User: The target is a DUF4440 domain-containing protein from Bacteroidota: MIRGEVWKTVRGINRHWAVTEDMDSLALLLHPDMVMVSPDSKEPIRGRKQIVESYRGYARYAQTVSLVEREPSVQLYHNNKTAVVTYLYDLVIKVPSGETQQYSGRDMYTLIFEGGRWVAVAQHYSSLP
The starting antibody Fv, numbered sequentially along each chain, is: VH: EVQLVESGGGLVQPGGSLRLSCAASEFNVEERRMSWVRQAPGKGLEWVSVIDIEGDTYYADSVKGRFTISRDSSKNTLYLQMNSLRAEDTAVYYCARNHSTDYFEYWGQGTLVTVSS VL: DIQMTQPPSPLFASVGDRVTITCRASQSIGESLAWYQQKPGKAPKLLIYKADILRSGVPSRFSGSGSETEFTLTISSLQPDDFATYYCQQYLSSPVTFGQGTKVEIK

Model: All structures and binding outcomes here come from computational prediction rather than measurement.

User: What happens with VH p.Asp52Glu + VL p.Tyr91Trp?

Model: This candidate is far inferior to the starting baseline by the score. In the baseline, VH Asp52 in CDR-H2 forms a salt bridge with target Lys49, and the backbone of VL Tyr91 in CDR-L3 hydrogen-bonds to target Arg60. With both side chains enlarged, no reliable binding arrangement emerges, and neither change can be blamed individually.

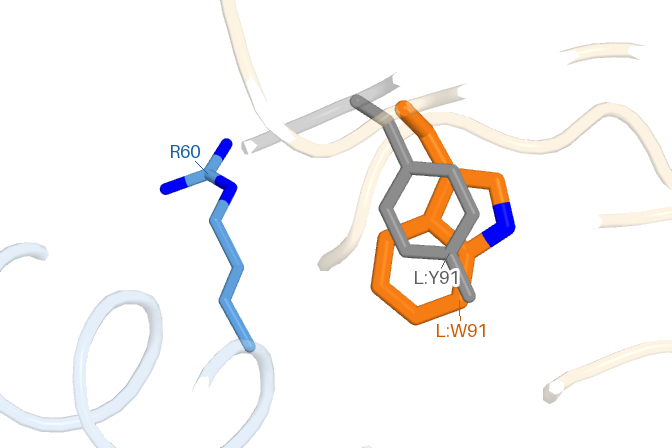
VL p.Tyr91Trp is shown near target Arg60, with the old side chain gray, the new one orange and target residues blue. Only one of the repeated predictions is pictured each time, with dashes for its possible hydrogen bonds; the description keeps to bonds found in a majority of the models.

User: And VH p.Asp56Trp + VL p.Ser32Asn?

Model: The pair is expected to hurt badly. VH Asp56 in CDR-H2 provides another salt bridge to target Lys49, while VL Ser32 in CDR-L1 hydrogen-bonds to the backbone of target Arg60. The altered antibody cannot be placed with confidence. Trading a charged partner for bulky, neutral tryptophan is a plausible cause, though the changes are not separated here.

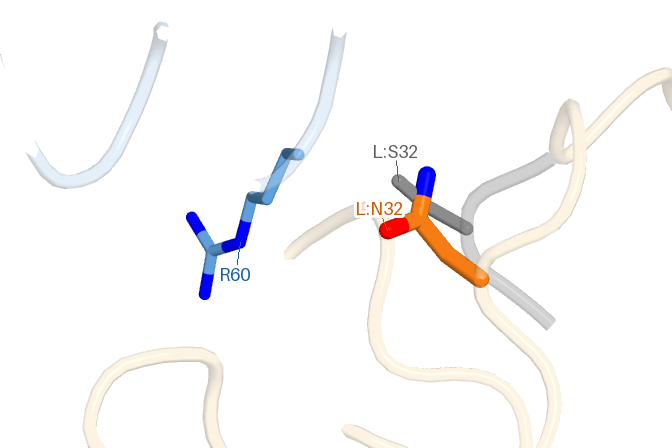
VL p.Ser32Asn is shown with target Arg60.

User: What about VL p.Glu31Phe?

Model: It is superior by the score and becomes the baseline. Glutamate at this CDR-L1 position rests against target Pro96, whereas phenylalanine reaches target Tyr61, Ala62, Gln63 and Val95 as well. VL Lys50 also settles against target Gln63. A broad, nonpolar ring probably suits this largely uncharged patch better than a carboxylate does.

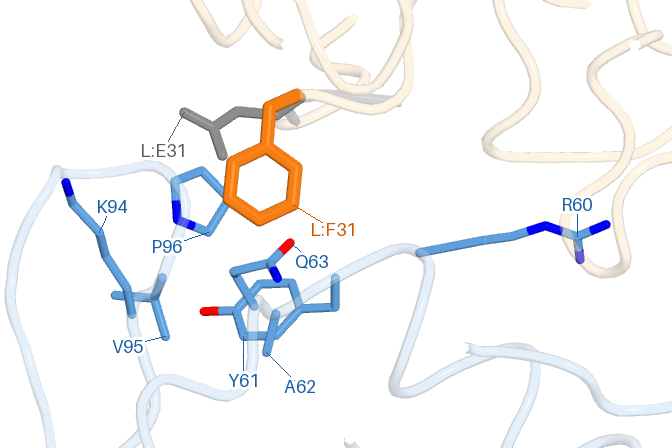
VL p.Glu31Phe is shown beside target Tyr61, Ala62, Gln63, Val95 and Pro96.

User: How does VH p.Asp52Ser fare?

Model: By the score, it is much inferior to the baseline. Serine makes no lasting contact where aspartate paired with target Lys49, and VH Tyr58 loses its hydrogen bond to that lysine too. VL Phe31 gains contact with target Lys94, and VL Ser67 bonds to the backbone of target Pro96, but these evidently do not compensate. The aspartate seems to hold a small polar network together.

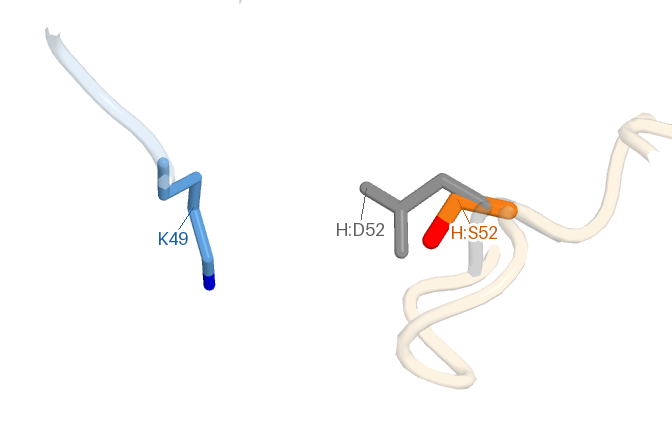
VH p.Asp52Ser is shown with target Lys49.

User: Suppose the candidate is VH p.Arg33Gly + VH p.Asp52Ser?

Model: That too is expected to hurt greatly. VH Arg33 in CDR-H1 bonds through its backbone to target Asp24 and lies against target Arg56, despite their shared positive charge. Glycine removes that possible repulsion but only grazes Asp24. Meanwhile, target Lys49 loses its contacts with VH residues 52, 54 and 58. Since Ser52 is costly by itself, the effect of glycine remains unclear.

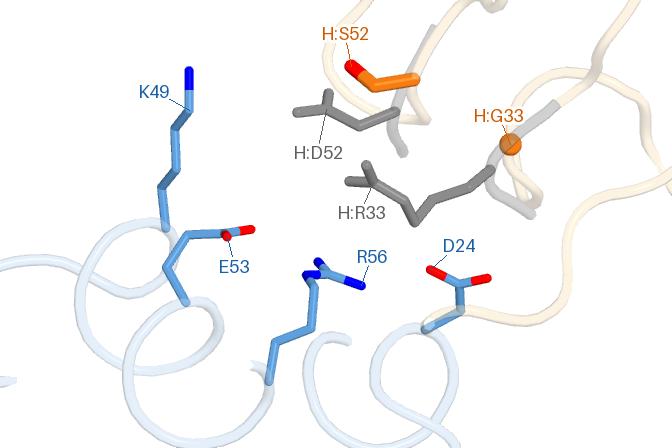
VH p.Arg33Gly + VH p.Asp52Ser is shown with target Asp24, Lys49, Glu53 and Arg56.

User: What does VH p.Ser100Tyr do?

Model: It leaves the design far inferior by the score. VH Ser100 in CDR-H3 nestles against target Asp22 and Met23, hydrogen-bonds to the Met23 backbone, and uses its own backbone to bond to target Arg56. Tyrosine yields no dependable model of the complex, perhaps because its ring cannot fit so close to the target's main chain.

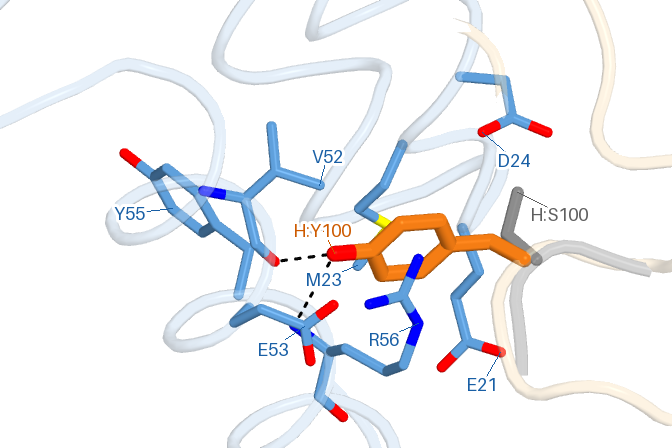
VH p.Ser100Tyr is shown among target Glu21, Met23, Asp24, Tyr55 and Arg56.

User: And VH p.Ser100Gln?

Model: Glutamine is also expected to hurt severely. In place of serine's close contacts around target Met23, there is again no credible docked structure. Glutamine can form hydrogen bonds, so polarity alone appears insufficient, and the site may need a short side chain.

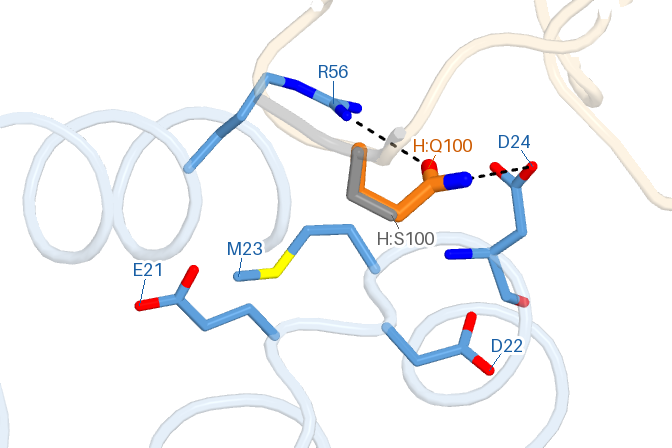
VH p.Ser100Gln is shown with target Glu21, Asp22, Met23, Asp24 and Arg56.

User: What comes of VH p.Glu31His?

Model: The candidate is about level by the score, so the baseline keeps glutamate. At this CDR-H1 position, glutamate only brushes target Asp24, while histidine leans on target Leu28. That exchange brings no clear advantage, suggesting a fairly tolerant position.

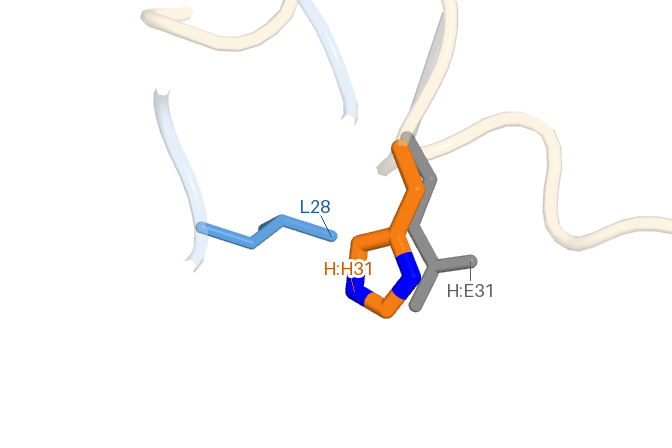
VH p.Glu31His is shown next to target Leu28.

User: How about VH p.Asn98Asp?

Model: This change is expected to help, and it joins the baseline. Asparagine at this CDR-H3 position has no persistent target contact, and aspartate only skims target Asp24. Elsewhere, VL Lys50 gains packing against target Glu21, and framework residue VL Ser67 bonds to the backbone of target Pro96. However, VH His99 loses its bond to the Glu21 backbone, and VH Thr101 loses contacts with target Ala59 and Arg60. These mixed shifts do not explain the gain, which may be indirect.

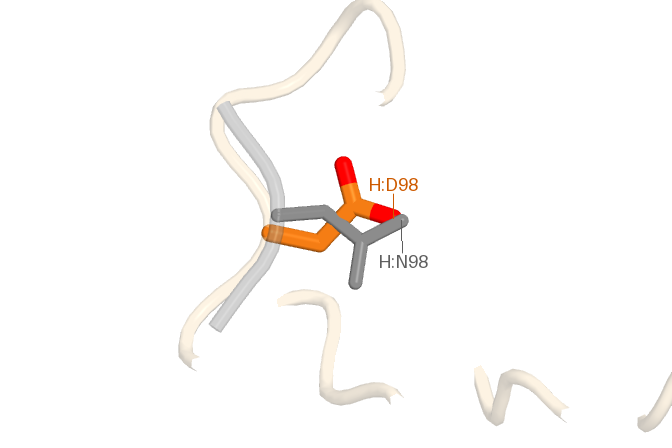
VH p.Asn98Asp is shown, with no target residue near enough to draw.

User: What is predicted for VH p.Asp52Glu + VH p.Glu54Gly?

Model: A large setback is expected, as the pair is far inferior by the score. Glutamate at VH 52 keeps the negative charge, yet misses the bridge to target Lys49 and sits near the like-charged target Glu53. Glycine at VH 54, also in CDR-H2, gives up a salt bridge to target Arg48 and packing against Lys49. Either loss could matter, but the geometry suggests that side-chain length counts alongside charge at position 52.

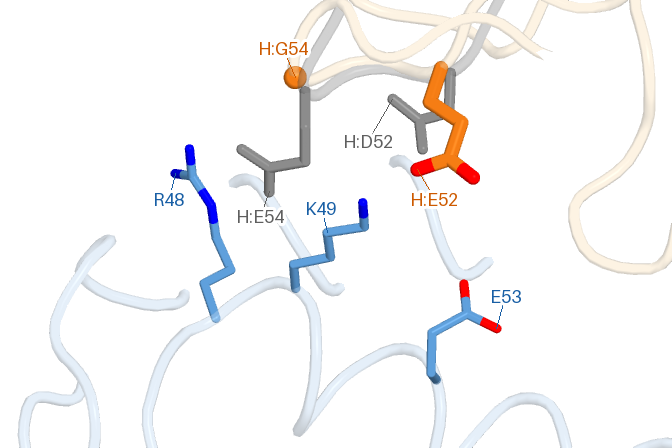
VH p.Asp52Glu + VH p.Glu54Gly is shown with target Arg48, Lys49 and Glu53.

User: And VL p.Ser32Asn + VL p.Leu92Asn?

Model: Together they are superior by the score, and both enter the baseline. VL Asn32 preserves serine's hydrogen bond to the backbone of target Arg60 and adds packing against that residue. VL 92 in CDR-L3 is only marginally in contact with Arg60, whether leucine or asparagine. VH His99 recovers its bond to the backbone of target Glu21, while VL Lys50 loses its packing there. The closer fit at Arg60 may contribute, but neither change is isolated. Asn32 is at least acceptable in this setting, which casts more suspicion on VH Trp56 in the earlier pairing.

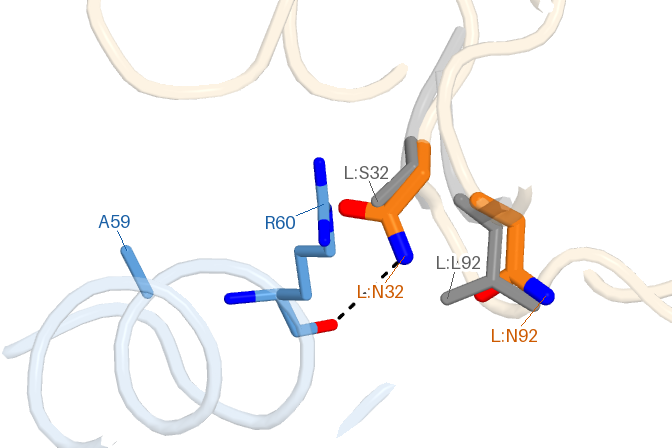
VL p.Ser32Asn + VL p.Leu92Asn is shown with target Ala59 and Arg60.

User: What is the effect of VL p.Phe31Thr?

Model: Threonine is expected to hurt. Phenylalanine spans target Tyr61, Ala62, Gln63, Val95 and Pro96, whereas threonine retains just a glancing contact with Pro96. It is probably too small to cover the patch.

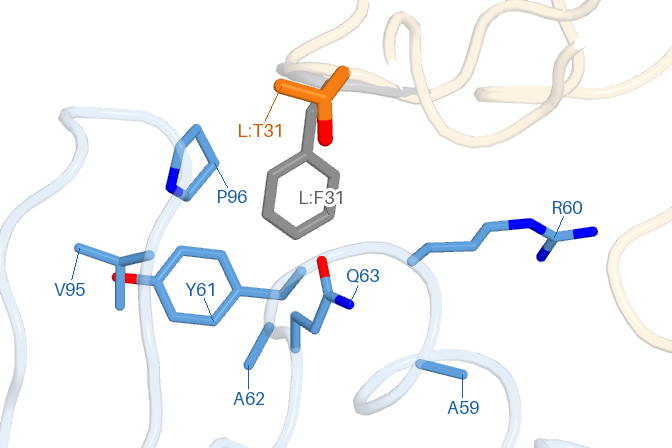
VL p.Phe31Thr is shown with target Tyr61, Ala62, Gln63, Val95 and Pro96.

User: And VL p.Phe31Ile?

Model: Isoleucine is likewise inferior to the baseline by the score. It keeps none of the ring's contacts consistently, although VH Thr101 gains packing against target Arg60. Hydrophobicity alone thus seems inadequate, and phenylalanine's reach and flat shape may be what matter.

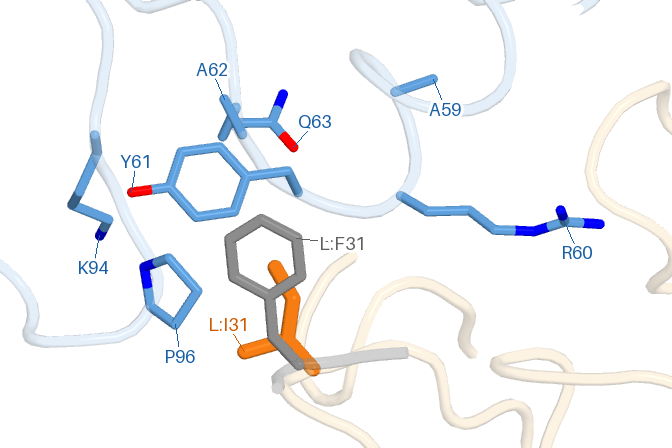
VL p.Phe31Ile is shown near target Tyr61, Ala62, Gln63, Lys94 and Pro96.

User: What happens with VH p.Ser100Asp?

Model: The change is expected to hurt considerably. In this baseline, serine hydrogen-bonds to the backbones of target Met23 and Asp24. Aspartate keeps the Met23 packing and the backbone bond to target Arg56, but loses serine's other hydrogen bonds and brings negative charge near target Glu21. Target Arg60 also loses its salt bridge with VH Asp102 and its bond to VL Tyr91. Taken with tyrosine and glutamine, this suggests that the site prefers a small, neutral hydroxyl.

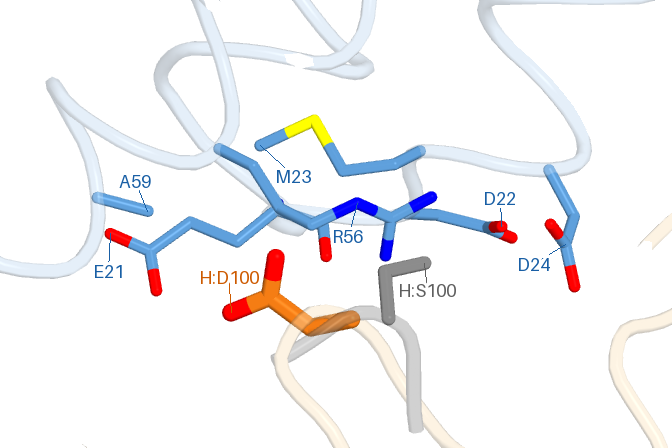
VH p.Ser100Asp is shown among target Glu21, Asp22, Met23, Asp24 and Arg56.

User: Which design is best overall, and what does this target want?

Model: The best carries VH p.Asn98Asp + VL p.Glu31Phe + VL p.Ser32Asn + VL p.Leu92Asn. It is far superior to the start by the score, with a confidently predicted interface.

Its sequence is: VH: EVQLVESGGGLVQPGGSLRLSCAASEFNVEERRMSWVRQAPGKGLEWVSVIDIEGDTYYADSVKGRFTISRDSSKNTLYLQMNSLRAEDTAVYYCARDHSTDYFEYWGQGTLVTVSS VL: DIQMTQPPSPLFASVGDRVTITCRASQSIGFNLAWYQQKPGKAPKLLIYKADILRSGVPSRFSGSGSETEFTLTISSLQPDDFATYYCQQYNSSPVTFGQGTKVEIK

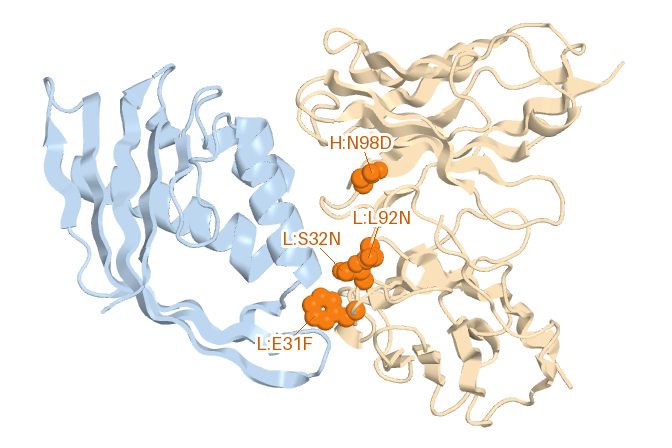
The whole final complex is shown with the target pale blue, the binder pale orange and side chains that differ from the start as orange spheres.

The predictions favor an acidic CDR-H2 facing the target's helical Arg48 and Lys49. VH Asp52 has the clearest support, with VH Glu54, Asp56 and Tyr58 completing that network. Along the target's acidic stretch from Glu21 to Asp24, they favor small, neutral VH Ser100, while VH Arg32 and VL Lys50 supply complementary charges. Target Arg60 is held by VH Asp102, VL Asn32 and the backbone of VL Tyr91, and the patch around target Tyr61 and Pro96 is best covered by an aromatic ring at VL 31. VH Asp98 is favored too, for no evident contact-based reason.

The predictions argue against stripping acidic partners from target Arg48 and Lys49, adding bulk or negative charge at VH 100, and replacing VL Phe31 with a smaller, branched side chain.